The target is V-type ATP synthase subunit F from Bacillota.

Target sequence: MKALVLSDNMDTLTGMRLAGIDGKIIHERSELISELNEIYQKKDIGLVIITESLAEKAKDEISLLKLKKGPPIIIEVPDRQGSRRPPDFLTRYIKESVGIKI

Starting minibinder sequence: DDDDDDDDDDDFIEQFIELLKQLRRKARRALRRLPLSPEQLLTALILMRAILEIFKFLIDEVEDEELEEELEDFGSETMDLAKALARRLR

Here is the predicted structure of the unmutated complex.
């Protein structure tokens, strides 16, 4: 079982690939929907990471897919904001997580 | 054929635990490279978000006591990694 990154941002994909996470460059809504459908038919991808700019192109379809039980888990993540700082949502998410008991 | 749809969920749970362990290893390696560039920091944040989301999913789905113990151990290690990342986000 693997993770897969779907993004329209090559810099994000390159960073994830250097960390050992496979990814596909996708620019169009129809490509994204086709790829998601293939992933749901195969059972080898357990986590799909979609960058927000790409996810906006198929927001409704992604929301419906997230209602399904079982793999994959779909998460939407911000891209780099074109600045030196990390995205505020991700930094806040991590900081809040360390303040919560598991 | 003794396949039952309910039993298939247990197989996915074990596969998710293995994915979680893989992602944790990748996140640890990413955090050892300091100072992090903006791209490397984004990568570490995405990995940690992925780890935490899978962990939350597994907590909700696991009913097996042995797997629950494994997840508790993993949770402690995951929190240590999340704290290390949070220190770099000042």
């Amino acid at each position: 079982m693997k993770a897969l990154v779907l993004s329209d941002n090559m810099d994000t994909l390159t960073g994830m690939r250097l960390a050992g996470i496979d990814g596909k460059i996708i620019h169009e809504r129809s490509e994204l929907i086709s790829e998601l459908n293939e992933i749901y038919q195969k059972k080898d991808i357990g986590l799909v990471i979609i960058t927000e700019s790409l996810a906006e192109k198929a927001k409704d379809e992604i929301s419906l897919l997230k209602l399904k039980k079982g793999p994959p888990i779909i998460i939407e993540v911000p891209d780099r904001q074109g600045s030196r700082r990390p995205p505020d949502f991700l930094t806040r998410y991590i900081k809040e997580s360390v303040g919560i008991k598991i | 054929d003794d396949d039952d749809d309910d039993d298939d969920d247990d197989d996915f749970i074990e596969q998710f635990i293995e994915l979680l362990k893989q992602l944790r290893r990748k996140a640890r390696r990413a955090l050892r490279r300091l100072p992090l560039s903006p791209e490397q920091l984004l990568t570490a944040l995405i990995l940690m978000r992925a780890i935490l989301e899978i962990f939350k999913f597994l907590i909700d789905e696991v009913e097996d006591e042995e797997l629950e113990e494994e997840l508790e151990d993993f949770g402690s290690e995951t929190m240590d990694l999340a704290k290390a990342l949070a220190r770099r986000l000042r």

All structures and outcomes described here are computed predictions, and none has been confirmed by experiment.

## Design 1: F16E and E53M

Swapping F16E and E53M into the starting binder sharply reduces predicted binding. Originally, F16 rests against target M1, G46, P71 and I73, while E53 meets target I75 and hydrogen-bonds to Y93. The new design has no reliable docked position. Charge in a greasy patch and a lost hydrogen bond are both plausible causes.

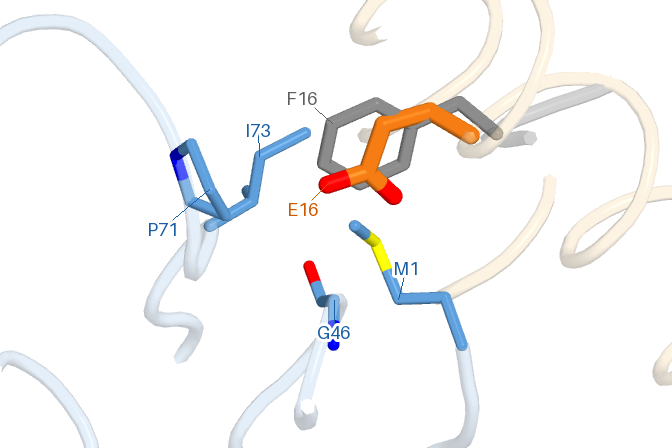
F16E beside target M1, G46, P71 and I73, with the old side chain gray, the new one orange and target residues blue. Dashes in these pictures mark polar contacts in a single prediction; only those that persist from model to model count as bonds in the text.

## Design 2: F16H and E53Y

With F16H and E53Y, predicted binding is greatly reduced. H16 reaches only target M1 and P71. Y53 lies against target I73, I75 and I100 but lacks the hydrogen bond to Y93. The polar histidine may suit its hydrophobic surroundings poorly, though either swap could be responsible.

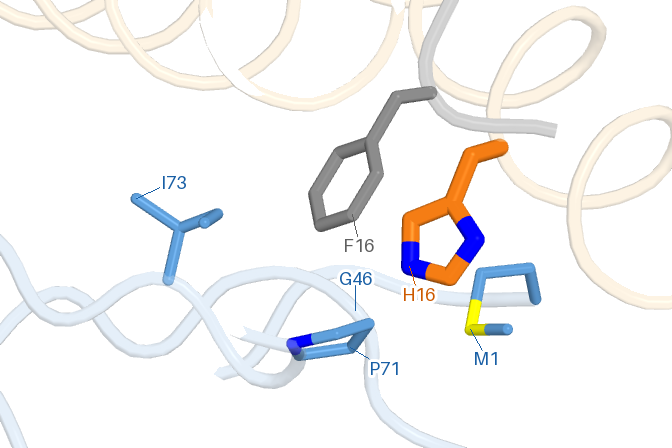
F16H with target M1, G46, P71 and I73.

## Design 3: K26R, R49K and L52I

K26R, R49K and L52I leave predicted binding essentially unchanged. R26 adds a hydrogen bond to the backbone of target A19, K49 keeps the one to the backbone of target E76, and I52 still touches target Y93 and S97. Binder K56 loses its bond to Y93. These conservative swaps largely preserve the chemistry, and the starting binder remains the working design.

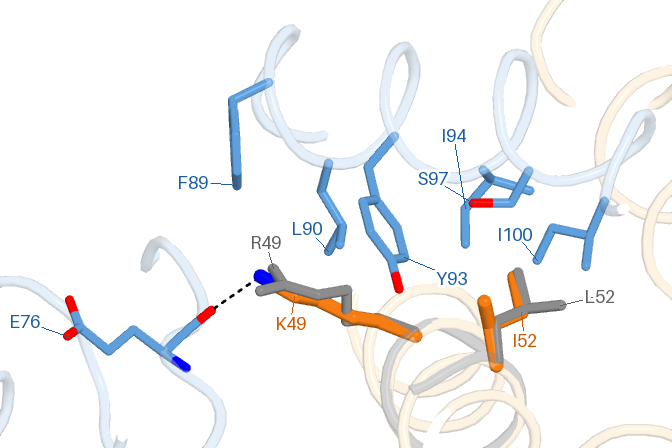
R49K and L52I among target E76, F89, L90, Y93, I94, S97 and I100.

## Design 4: P38S and L85H

Predicted binding is reduced by P38S and L85H. In helix 2, P38 sits against target R84, whereas serine only grazes R85. In helix 3, L85 covers target I94, but histidine finds no lasting partner. Both swaps trade a nonpolar contact for a polar side chain with little to do, which may explain the decline.

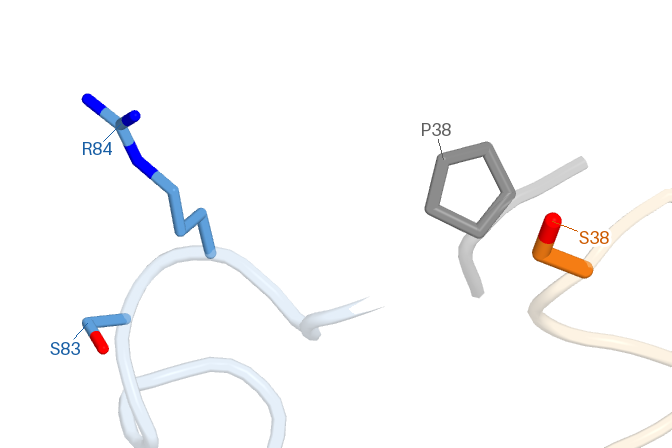
P38S near target S83 and R84.

## Design 5: K26R and E39T

Pairing K26R with E39T makes no real difference to predicted binding. R26 stays by target G20 but leaves I21. T39 gives up the salt bridge to target R80 and merely brushes D11 and G15, suggesting that the bridge is dispensable. Neither swap is kept.

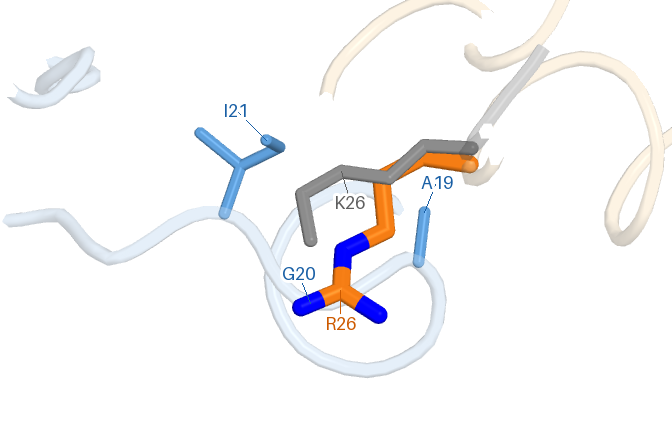
K26R beside target A19, G20 and I21.

## Design 6: F16L, L23I and K26R

F16L, L23I and K26R together improve predicted binding. The smaller L16 touches only target M1, I23 settles against target I21, and R26 moves to target A19. The whole binder shifts, bringing its F12 to target I73, its L19 to A3 and its Q40 to L18.

Less bulk at position 16 may let helix 1 seat differently while keeping the patch hydrophobic. K26R has brought no gain in other combinations, but no swap is isolated here. All three enter the working design.

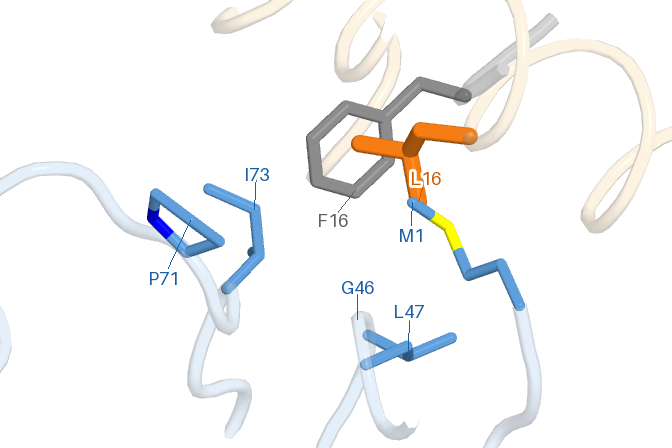
F16L with target M1, G46, L47, P71 and I73.

## Design 7: L19D, E39D and L52V

Adding L19D, E39D and L52V reduces predicted binding severely. L19 lies along target M1, K2 and A3, which aspartate scarcely reaches, and the shorter V52 loses target I100. D39 retains the salt bridge to target R80, so the lost hydrophobic contacts are the likelier cause.

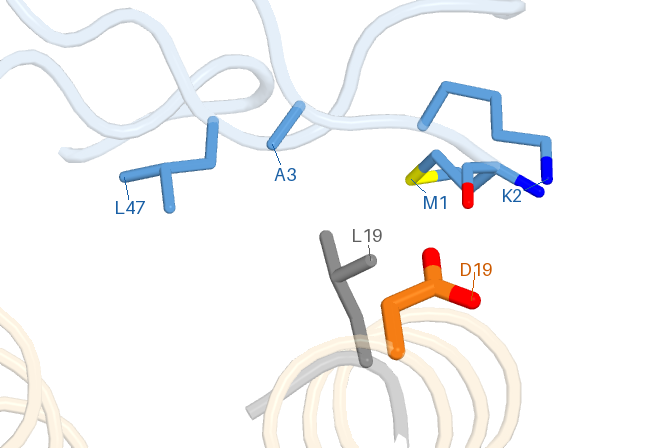
L19D beside target M1, K2, A3 and L47.

## Design 8: R49K and A86V

With R49K and A86V, predicted binding is reduced. In the shifted pose, R49 touches target I100 and hydrogen-bonds to S97 and the backbone of Y93. Lysine keeps the S97 bond but loses the backbone bond and I100. V86 meets target L90 instead of alanine's partners I94, S97 and V98. Arginine's broader hydrogen-bonding group may now matter more than in design 3, or valine may crowd a close fit.

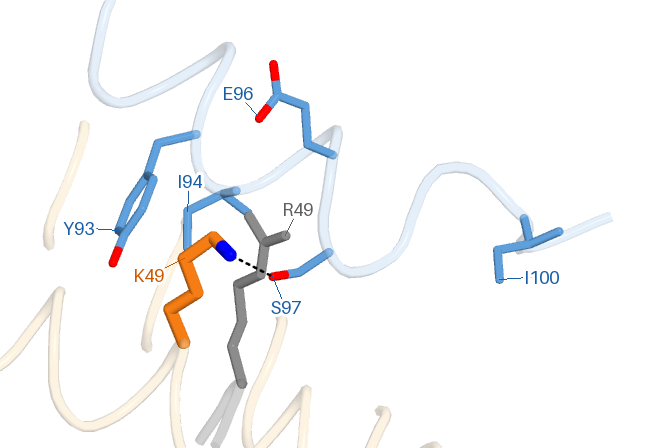
R49K among target Y93, I94, E96, S97 and I100.

## Design 9: D8I and T43V

D8I and T43V yield improved predicted binding. D8, in the binder's acidic leading loop, has no stable partner, whereas I8 reaches target G70. V43 keeps threonine's contacts with target G15 and M16 while dropping its hydrogen bond to R80. Valine has a similar shape without the hydroxyl, which may suit this nonpolar spot. The contributions cannot be separated, and both swaps join the working design.

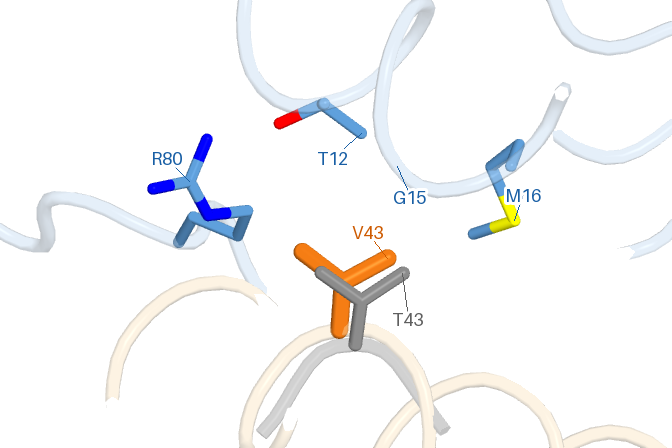
T43V with target T12, G15, M16 and R80.

## Design 10: V43N, L47E and E53D

Predicted binding is drastically reduced by V43N, L47E and E53D. Beforehand, binder V43 and L47 cover target G15, M16 and I21, and E53 touches target I75. Afterward, the binder cannot be placed with any certainty. Burying an amide and a carboxylate against that hydrophobic surface is probably costly, and shortening residue 53 may contribute.

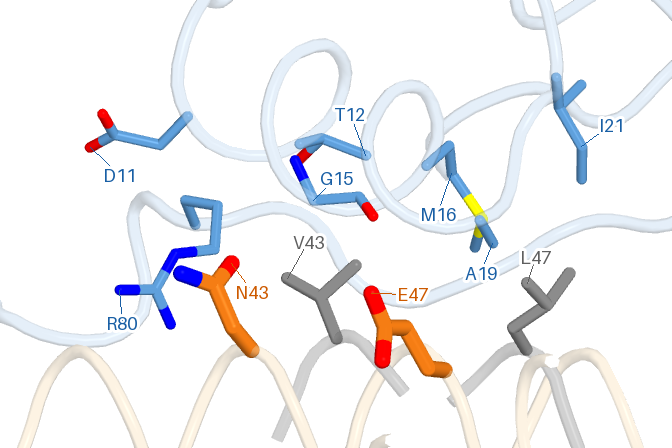
L47E and V43N near target D11, T12, G15, M16, A19, I21 and R80.

## Design 11: Q22R, E39T and A44L

After Q22R, E39T and A44L, predicted binding is about the same. R22 gains a hydrogen bond to the backbone of target M1, L44 reaches target L18, and T39 touches target D11 as well as R80. Binder I8 leaves target G70. The added contacts bring no net benefit, and the working design stays as it is.

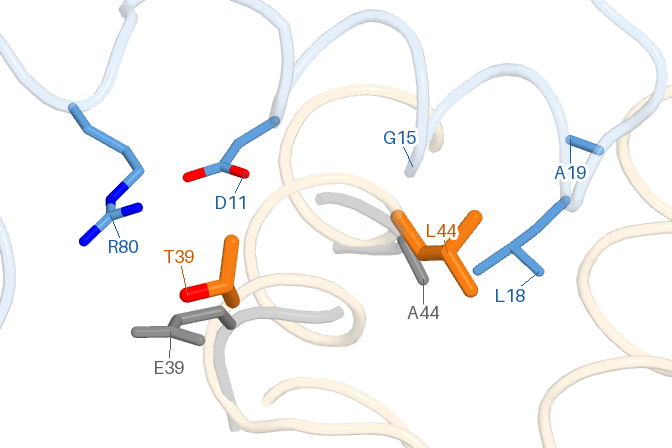
E39T and A44L with target D11, G15, L18, A19 and R80.

## Design 12: R29F, E39T and E77A

R29F, E39T and E77A also leave predicted binding effectively unchanged. Binder positions 29 and 77 make no persistent target contact before or after, and T39 again sits by target D11 and R80. Binder I8 loses target G70 here too, hinting that this contact is not essential. The swaps are set aside.

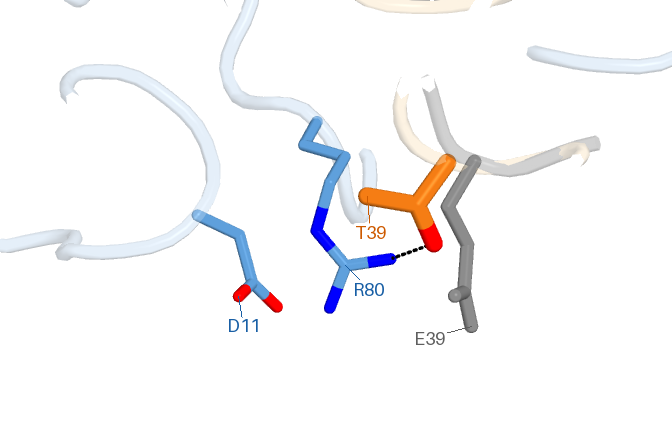
E39T beside target D11 and R80.

## Design 13: L16Y, A27L and K83L

Combining L16Y, A27L and K83L greatly reduces predicted binding. Y16 regains the original phenylalanine's partners and hydrogen-bonds to the backbone of target G46, but the pose shifts and binder F12 loses target P71 and I73. L27 loses alanine's slight touch on target A19. L83 forfeits lysine's contacts with target V98 and I100, including a backbone hydrogen bond. Tyrosine may gain its contacts at F12's expense, although the loss at position 83 could matter as much.

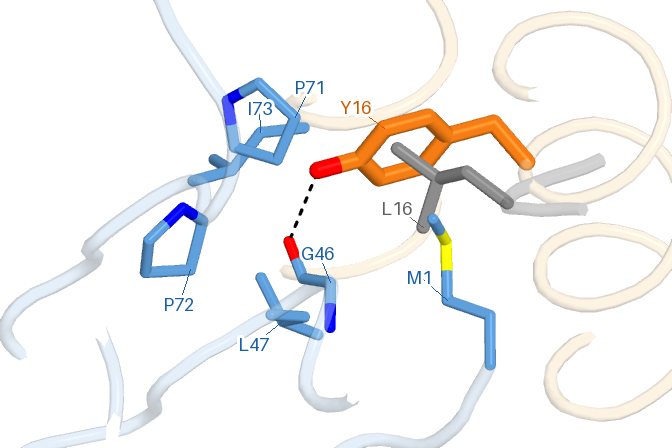
L16Y with target M1, G46, L47, P71, P72 and I73.

## Design 14: R49K and K56Q

The swaps R49K and K56Q leave predicted binding much reduced. In the working design, R49 forms a salt bridge with target E96, hydrogen-bonds to S97 and the Y93 backbone, and touches Y93 and I100. K49 retains only a contact with Y93. Since K56 merely skims target K101 before glutamine removes that contact, the lost arginine network is the stronger suspect.

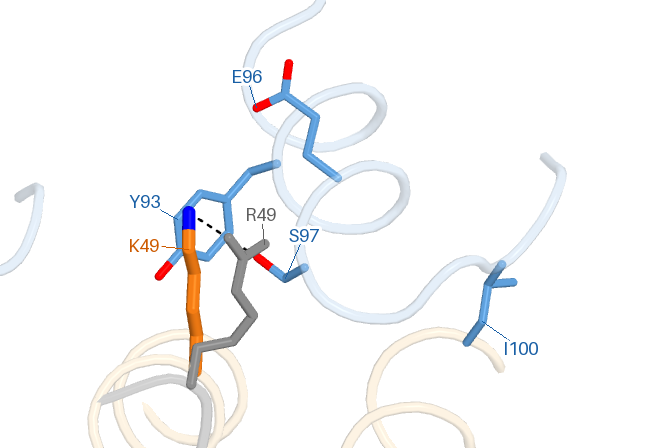
R49K with target Y93, E96, S97 and I100.

## Design 15: Q15Y and R87W

Under Q15Y and R87W, predicted binding is steeply reduced. Q15 simply touches target M1, while Y15 hydrogen-bonds to the backbone of M1, K2 and A3. However, the binder shifts, its L16 and L19 leave target M1, and W87 loses arginine's contact with target V98. The new bonds apparently fail to compensate for the disrupted packing.

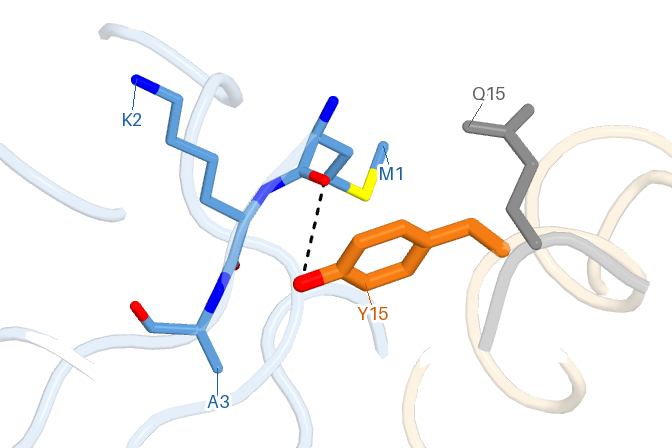
Q15Y beside target M1, K2 and A3, with the old binder superimposed on the new pose.

## Design 16: I54A and F57H

I54A and F57H reduce predicted binding. Binder I54 rests on target L47 and I75, which alanine can hardly reach. H57 keeps phenylalanine's contact with target I73 but loses K69. Smaller, less hydrophobic side chains probably cover these target strands less well, and neither swap is kept.

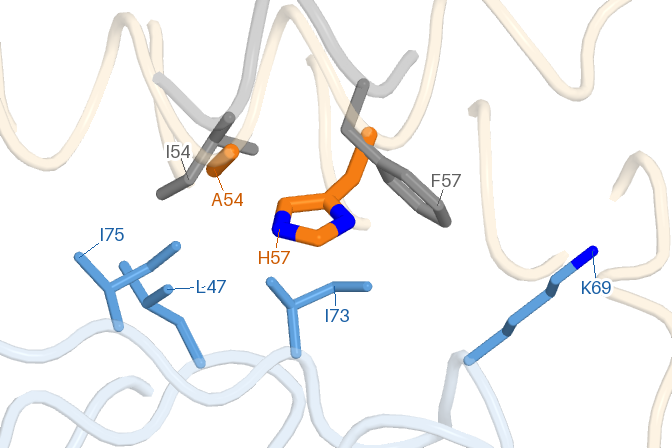
I54A and F57H with target L47, K69, I73 and I75.

## What the predictions favor

The best design overall is design 9, which carries D8I, F16L, L23I, K26R and T43V. Its predicted binding is greatly improved over the start, and its interface is modelled with confidence.

Final sequence: DDDDDDDIDDDFIEQLIELLKQIRRRARRALRRLPLSPEQLLVALILMRAILEIFKFLIDEVEDEELEEELEDFGSETMDLAKALARRLR

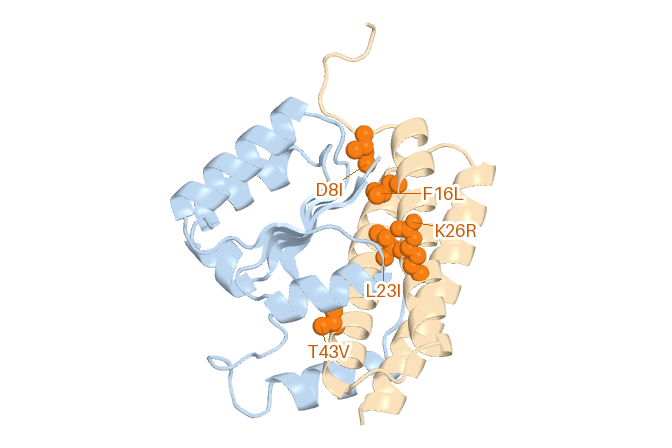
The final complex, with the target pale blue, the binder pale orange and side chains that differ from the start as orange spheres.

Because the swaps come in groups, preferences at single positions are inferences. The predictions favor a mostly hydrophobic interface. On helix 1, binder F12 covers target P71 and I73, L16 and L19 lie by target M1, and I23 meets target I21. Leucine fares best among the residues tried at position 16. On helix 2, nonpolar V43 and L47 suit target M16, while bulky I54 and F57 cover the strand residues L47, I73 and I75 of the target.

Near the target's C-terminus, the predictions favor arginine at binder position 49, bonding to target Y93, E96 and S97. They also support keeping long, basic K83 and R87 and small A86 beside target V98. Binder E53 is worth retaining, since every design replacing it fares badly, while position 39 tolerates threonine and positions 29 and 77 appear permissive.

The changes to avoid are polar or charged side chains at binder positions 16, 19, 43 and 47, less bulk at 54 and 57, and lysine at 49 in the final pose. Tyrosine at 15 or 16 also deserves caution, because its new hydrogen bonds come with a shifted binder, lost neighboring contacts and much weaker predicted binding.